The starting design was a 117-residue nanobody (VHH), modelled against a largely helical face of a sulfurtransferase.

Target sequence: MADILGAKVDEEGFLVDLGDWSKEIAEQMAKDDDVSLSEEHWDVINFLREYFEEYQIAPAVRVLTKAIAKRMGKDKGNSKYLYSLFPYGPGKQGCRFAGLPKPTGCI

Starting nanobody: QLQLVESGGGLVQAGGSLRLSCTASGSTSWMGWFRQGPGKEREFVASINVRDGRKYYVDSVKGRFTISRDNAKNTLYLQMNSLKSEDTAVYYCAALVRHTTIEFDHWGKGTRVTVSS

Co-folded model of the target and the binder:
Amino acid sequence: MADILGAKVDEEGFLVDLGDWSKEIAEQMAKDDDVSLSEEHWDVINFLREYFEEYQIAPAVRVLTKAIAKRMGKDKGNSKYLYSLFPYGPGKQGCRFAGLPKPTGCI
Amino acid sequence: QLQLVESGGGLVQAGGSLRLSCTASGSTSWMGWFRQGPGKEREFVASINVRDGRKYYVDSVKGRFTISRDNAKNTLYLQMNSLKSEDTAVYYCAALVRHTTIEFDHWGKGTRVTVSS
Repeated sequence: MADILGAKVDEEGFLVDLGDWSKEIAEQMAKDDDVSLSEEHWDVINFLREYFEEYQIAPAVRVLTKAIAKRMGKDKGNSKYLYSLFPYGPGKQGCRFAGLPKPTGCI
Repeated sequence: QLQLVESGGGLVQAGGSLRLSCTASGSTSWMGWFRQGPGKEREFVASINVRDGRKYYVDSVKGRFTISRDNAKNTLYLQMNSLKSEDTAVYYCAALVRHTTIEFDHWGKGTRVTVSS
């Protein structure tokens, strides 16, 4: 059974117990993927976590791009921008760093 | 209930400048300026993250418009230089209170900017 900073993760690196999440775990997950978490990364991660707390489901990638487009403009509210932040997939990688379940909308 | 009050619109010649202001009655997470030209949809112009001051602009205004905020006065500004006829629109101040809200959900009544040739 793999772990990260003492928390169990599945074969794809998602937390088994979502309650184990911490900012330190997110930073370690990103480090393992050679991603440095910037302010823009944390905007996405925090949005995903708060959205999940409120709605009990991770948002689809199109919901995320819409929120970014409204805040940062259409030139950043698109898949190209999100892949520049999350090279292994903004839904899948973003949810993993946010300590959320694997997103169904990105399957 | 958060209230947003804009001012500073008017008639200006092409190449001229205007400064728009928007006073907010409460805390916000993001603020921005949007505009709606005749027969067009409301479009994003510029935004600012209240916490860290990061700023974003639509390409057509980069280098000409500057968004800024006075924390003490809780006032958002849009300095518009080198105005073009294409900038003619009603300009709206907008805010997000909650980080998770997708759409800007608080809006001013708008201030009209008319750029004459």

All structures and binding effects described here were computed, not measured. Residues are numbered sequentially along each chain, without an antibody numbering scheme.

The binder gathered around target R71. Its W30, F44, L96 and F104 lay against that arginine, S47 hydrogen-bonded to the arginine's backbone, and H99 and T101 bonded to the residue through their own backbones. Binder I102 sat among target F47, V63, K66 and A67, and binder Y56 rested on target M72 and K76. Salt bridges joined binder R54 to target D43, binder R98 to target E54, and binder E103 to target K66 and K70. Each step below was compared with the parent sequence, the best design up to that point.

Step 1, S47->G + N49->L, was predicted to bind far more weakly. In the parent, binder S47 had bonded to the backbone of target R71, while binder N49 only grazed target D43. The variant could not be placed reliably on the target. Losing the serine hydroxyl was a plausible cost, but its effect could not be separated from that of the leucine. The parent sequence was kept.

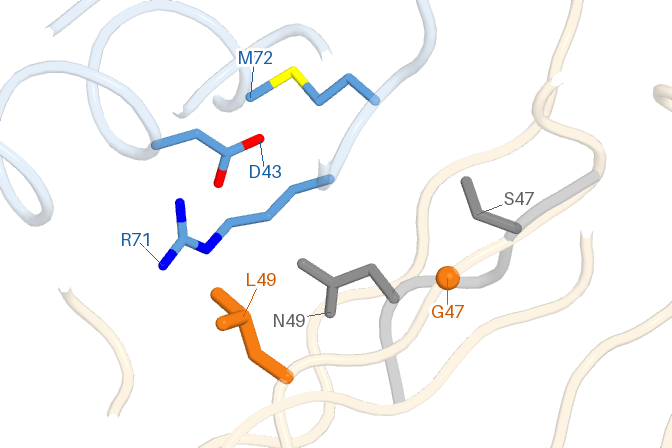
S47->G + N49->L near target D43, R71 and M72, with old side chains in gray, new ones in orange and target residues in blue. Each close-up shows one of several predicted models, with close polar atoms joined by dashes; only those that persist from model to model count as bonds in the text.

In step 2, N49->Y + L96->W had a large negative predicted effect and was dropped. Binder L96 had rested against target R71, with binder N49 at the edge of target D43. No dependable binding arrangement emerged. The larger aromatic rings may have crowded the interface, though either substitution could have been responsible.

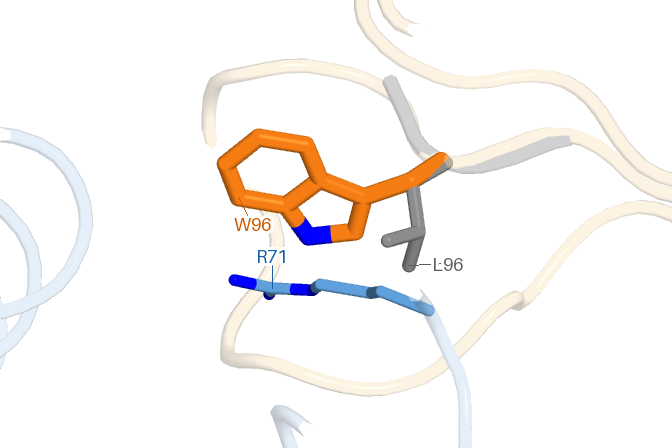
L96->W beside target R71, with the variant laid onto the parent's pose.

Step 3 introduced R54->G + E103->I, and predicted binding weakened. Binder R54 had lain against target E39 and paired with D43, while binder E103 had paired with target K66 and K70. Neither replacement could form a salt bridge, and the variant's placement was uncertain. The cost could not be assigned to either position, and the parent stayed.

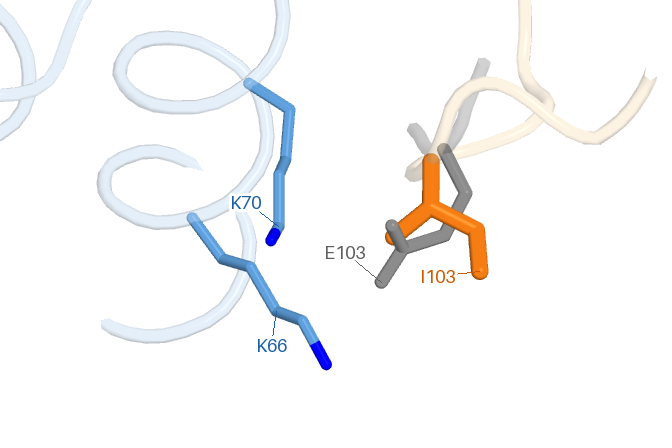
E103->I beside target K66 and K70.

R54->D + E103->T, in step 4, was also predicted to bind more weakly and was discarded. There was no reliable model of the new contacts. Judging from the parent, aspartate would have brought a negative charge toward target E39 and D43, while threonine would have left target K66 and K70 without their acidic partner. Steps 3 and 4 shared the loss of binder E103, which suggested that its charge was useful without isolating it.

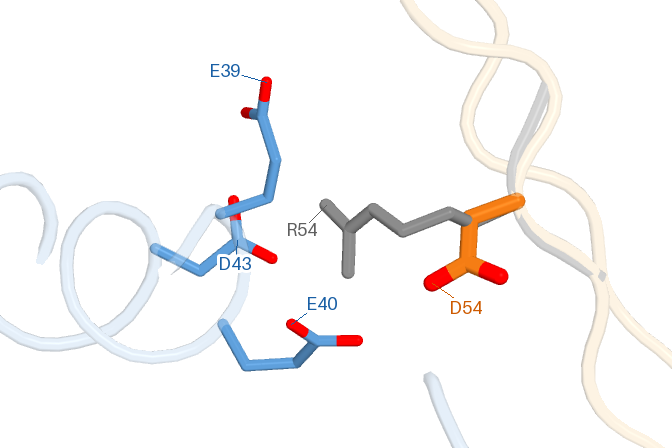
R54->D near target E39, E40 and D43, superimposed on the parent's pose.

For step 5, S47->Y + I102->F, the predicted effect was strongly negative. Binder S47 had reached the backbone of target R71, and binder I102 had fitted against target F47, V63, K66 and A67. The variant found no convincing position and was set aside. Phenylalanine preserved the hydrophobic character of isoleucine, so excess bulk or altered shape at one or both sites seemed a reasonable explanation.

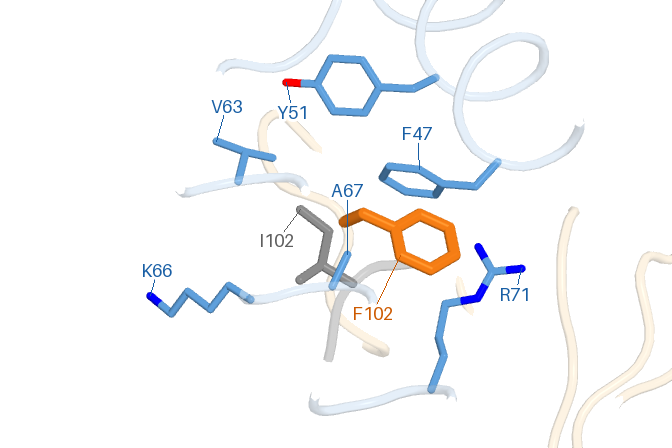
I102->F among target F47, Y51, V63, K66, A67 and R71.

Step 6 tested S47->D alone, which was predicted to bind much more weakly and was not retained. The serine's hydrogen bond to the backbone of target R71 gave way to a complex too uncertain to interpret. A hydroxyl can donate a hydrogen bond to a backbone carbonyl, whereas a charged aspartate cannot, and a carboxylate is costly to remove from water. Either property could explain the loss.

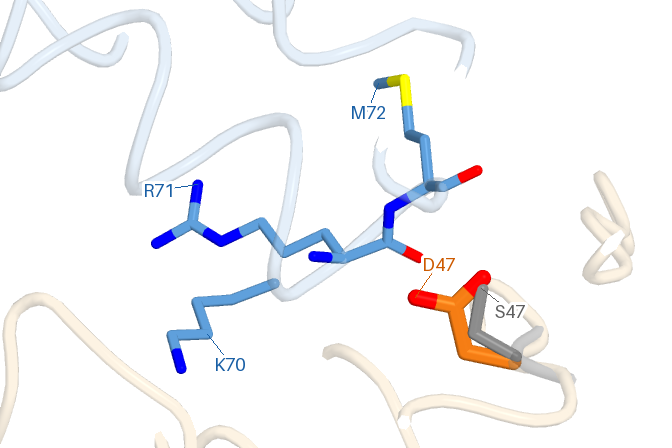
S47->D near target K70, R71 and M72, laid onto the parent's pose.

With R54->S in step 7, the nanobody was predicted to bind far more tightly. The arginine's salt bridge to target D43 and contact with E39 were replaced by a serine hydrogen bond to D43. Other binder residues gained contacts too: W30 settled against target D43, N49 hydrogen-bonded to it, and Y56 reached target E40. The long arginine had perhaps held its neighbours away from this acidic patch despite its complementary charge. This variant became the parent sequence.

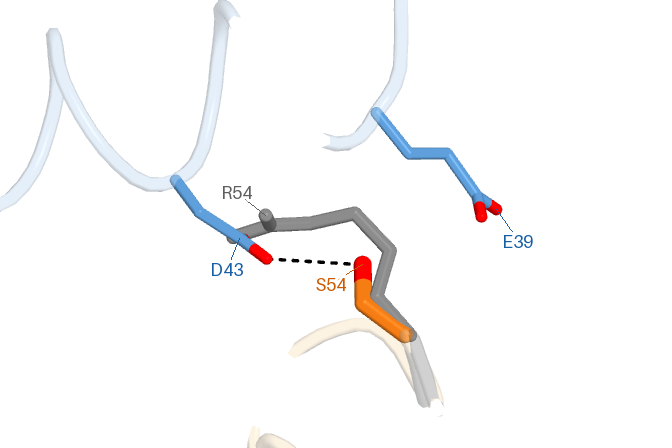
R54->S beside target E39 and D43, with the old binder laid onto the new pose.

Step 8, H99->P + F104->Y, had a positive predicted effect. Proline gave up the histidine's hydrogen bond to target E50 but still lay against it, and kept the backbone bond to target R71. Tyrosine leaned on target K70 as phenylalanine had. The contacts did not explain the gain. Proline may have stiffened the loop in a useful shape, but neither substitution was tested alone. Both were carried forward.

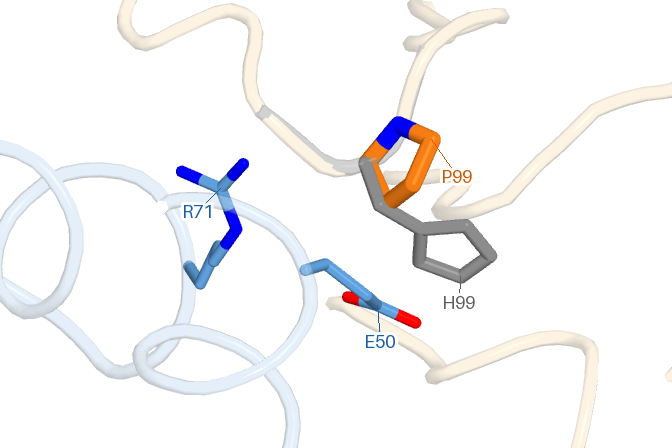
H99->P with target E50 and R71.

Step 9 combined L96->K + R98->L, and predicted binding fell sharply. Binder L96 had only brushed target R71 in this parent, whereas binder R98 had formed a salt bridge with target E54. The variant had no trustworthy placement and was rejected. Lysine could have been repelled by the target arginine, and leucine could not preserve the salt bridge, so both were possible causes.

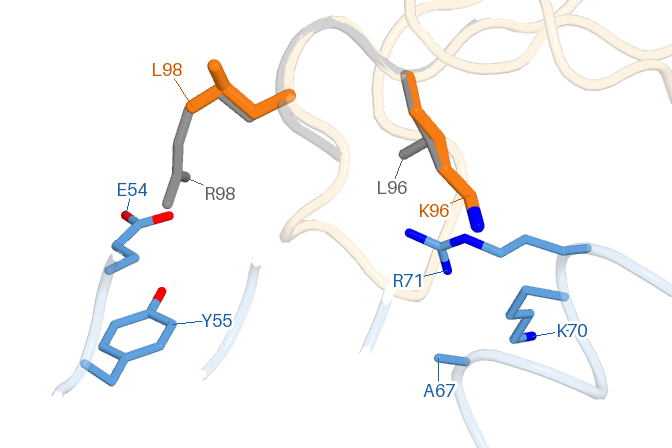
L96->K + R98->L on the parent's pose, near target E54, Y55, A67, K70 and R71.

R98->S, in step 10, left predicted binding about the same. The salt bridge to target E54 dwindled to a marginal contact, so that charge pair appeared to contribute little. This pointed toward L96->K as the larger problem in step 9, although serine and leucine need not behave alike. The parent kept R98.

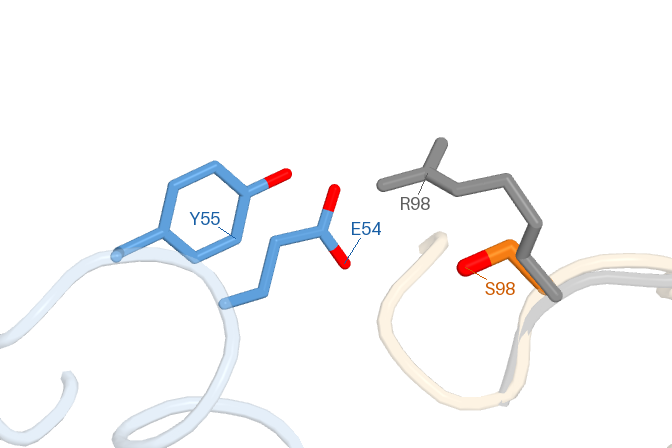
R98->S beside target E54 and Y55.

In step 11, S54->R + Y56->L was predicted to bind far more weakly. Binder S54 and Y56 had both hydrogen-bonded to target D43, with the serine also touching target E39 and the tyrosine lying against target E40 and M72. The new complex could not be modelled with confidence. The pair restored the arginine replaced in step 7 while also removing the tyrosine, and it was not kept.

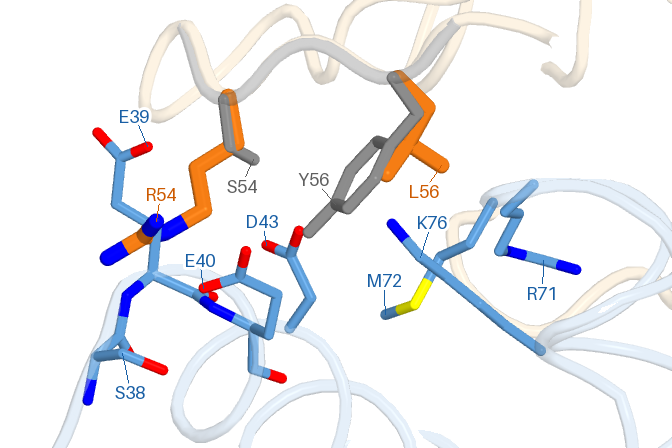
S54->R + Y56->L on the parent's pose, near target E39, E40, D43, M72 and K76.

Step 12 made Y56->L by itself, and the predicted effect was again large and negative. The binder's position was once more unresolved, so losing the tyrosine was damaging enough even with binder S54 present. Leucine offered neither a hydroxyl for target D43 nor a flat ring to span target E40 and M72, which probably explained the loss. Y56 stayed in the parent.

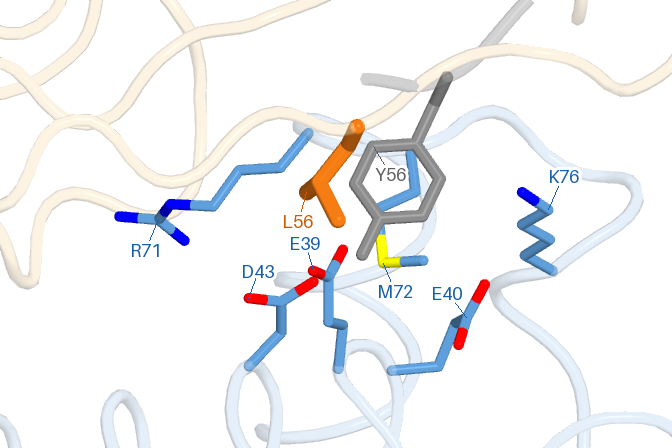
Y56->L among target E39, E40, D43, R71, M72 and K76.

T100->A + T101->A, in step 13, was predicted to bind more tightly. Binder A100 stayed against target Y51 and E54 but lost the threonine's hydrogen bond to E54 and its contact with target E50. Binder A101 retained the backbone bond to target R71. Elsewhere, binder Y56 gained contact with target K76 and binder I102 with target Y51, while binder S54 no longer rested on target E39. Smaller side chains may have let the loop seat better. The substitutions entered the parent sequence together, their separate contributions unknown.

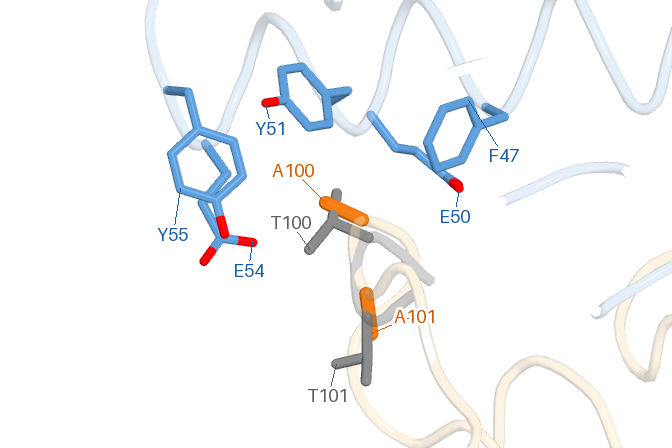
T100->A + T101->A with target F47, E50, Y51, E54 and Y55.

Step 14, N49->R + D52->L, made essentially no difference to predicted binding. Binder R49 formed salt bridges with target D43 and E50, replacing the asparagine's hydrogen bond to D43. Leucine removed a binder negative charge near target D43 and only skimmed that residue and target N46. These apparently favorable changes brought no net gain, perhaps because ordering and desolvating an arginine offset them. Neither was adopted.

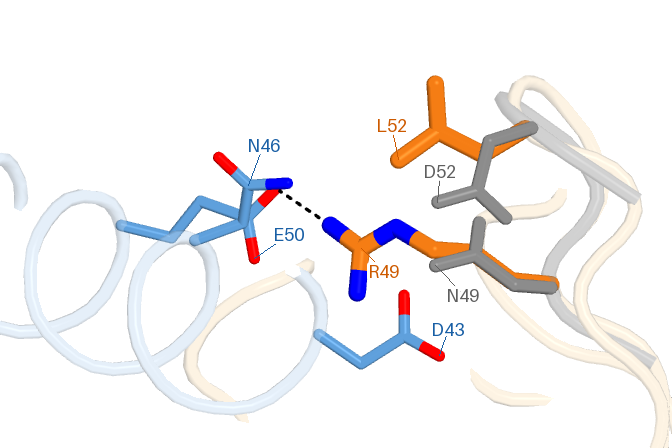
N49->R + D52->L near target D43, N46 and E50.

For D52->S in step 15, hold on: the substitutions at this step were S47->Q + P99->W, and their predicted effect was strongly negative. Binder S47 and the backbone of binder P99 had both bonded to target R71, and the proline had also lain against target E50. No reliable arrangement was found for the variant. Either larger side chain might have disturbed the close approach to R71, and any rigidity from proline was lost. The parent was unchanged.

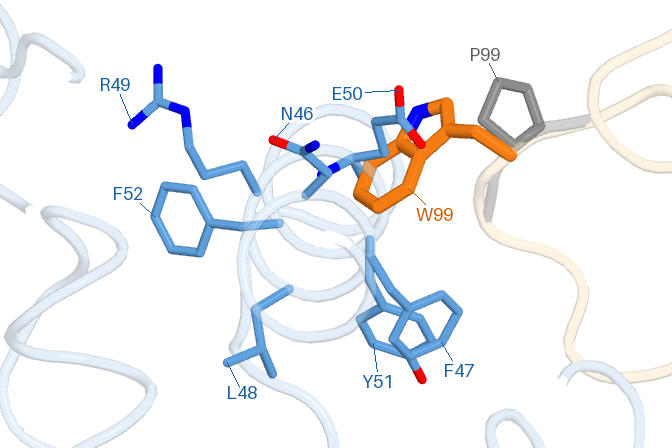
P99->W on the parent's pose, near target N46, F47, E50 and Y51.

Step 16 made D52->S, and predicted binding tightened. The binder aspartate had sat close to the likewise negative target D43, whereas serine made only glancing contact with it. Relief of repulsion was the simplest inference. Leucine had removed the same charge in step 14 without a gain, but it was less suited to polar surroundings and had come with N49->R. S52 joined the parent sequence.

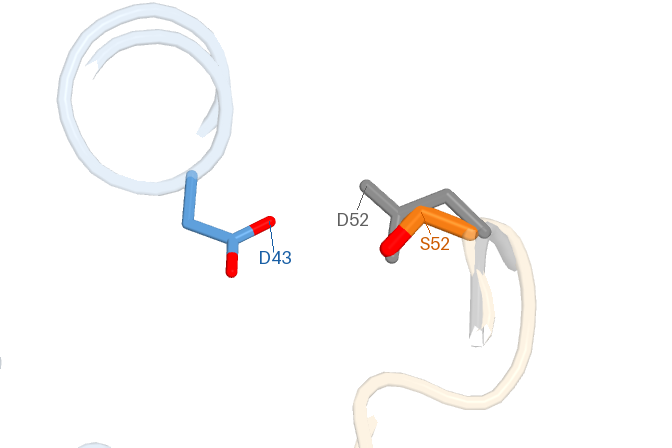
D52->S beside target D43.

In step 17, Y56->Q + A101->L was predicted to bind much more weakly and was dropped. Glutamine hydrogen-bonded to target E40 and K76 and still touched M72, but lacked the tyrosine's packing and hydrogen bond with target D43. Leucine kept the backbone bond to target R71, yet binder A100 lost contact with target Y51 and binder R98 lost its hydrogen bond to target Y55. Step 12 made the missing tyrosine a likely cause, although leucine may also have displaced the loop.

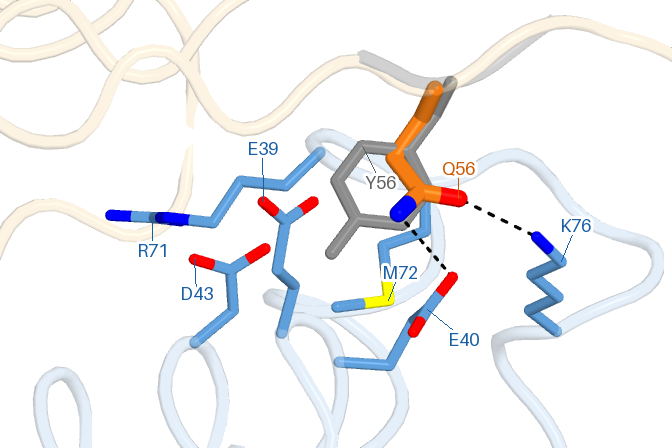
Y56->Q among target E39, E40, D43, R71, M72 and K76.

The predicted effect of W30->M, in step 18, was negative. Tryptophan had spanned target D43 and R71, while methionine reached only R71. Binder S52 and S54 gained hydrogen bonds to target D43 and E39 respectively, but binder E103 lost its salt bridge to target K70. The new bonds apparently could not make up for the broad ring and that charge pair, and W30 was retained.

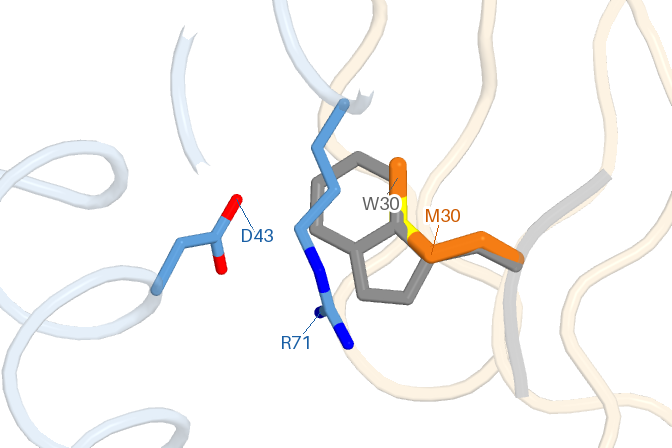
W30->M with target D43 and R71.

Step 19, S47->T, was predicted to bind about as well as the parent. Threonine preserved the hydrogen bond to the backbone of target R71, and binder Y104 gained one to the backbone of target K70. Set beside the aspartate in step 6, this supported a preference for a small hydroxyl side chain, with room for an extra methyl group. The parent kept S47.

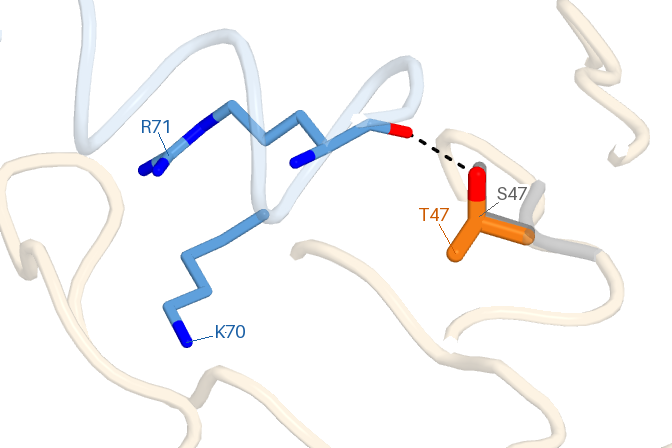
S47->T beside target K70 and R71.

The best design overall was the parent sequence established in step 16. It carried D52->S + R54->S + H99->P + T100->A + T101->A + F104->Y and was predicted to bind far more tightly than the start, with a confidently modelled interface.

Final nanobody: QLQLVESGGGLVQAGGSLRLSCTASGSTSWMGWFRQGPGKEREFVASINVRSGSKYYVDSVKGRFTISRDNAKNTLYLQMNSLKSEDTAVYYCAALVRPAAIEYDHWGKGTRVTVSS

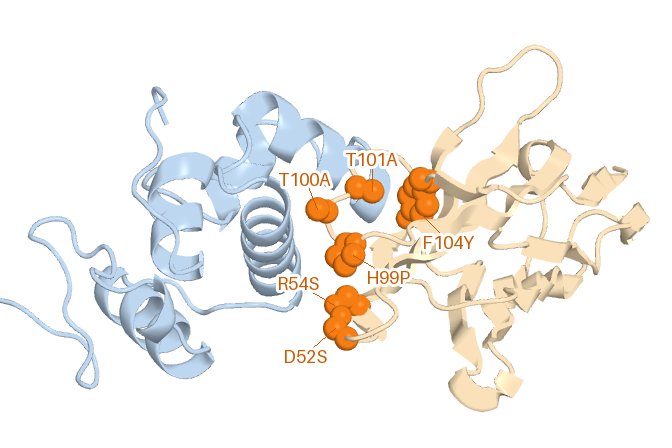
The whole final complex, with the target in pale blue, the binder in pale orange and side chains that differ from the start as orange spheres.

Taken together, the predictions favored a binder that enclosed target R71, using a broad aromatic ring at binder position 30, serine or threonine at 47, and backbone hydrogen bonds from 99 and 101. Facing the acidic patch around target D43, they favored small, neutral, polar side chains at binder 52 and 54, and a tyrosine at 56 that could both pack and hydrogen-bond. A compact proline-alanine-alanine stretch at binder 99 to 101 fared well, together with tyrosine at 104. Leucine at binder 96, isoleucine at 102 against target F47 and V63, and glutamate at binder 103 facing target K66 and K70 also appeared worth keeping, though the evidence for all these loop positions came from paired substitutions.

The predictions disfavored aspartate at binder 47 or 52, arginine at 54, and loss of the ring at 30 or 56. Less directly, they argued against added bulk at binder 47, 96, 99, 101 or 102 and against a positive charge beside target R71. Salt bridges from binder 49 or 98 offered little evident advantage, so the predictions favored close fit and freedom from charge repulsion over additional charge pairs.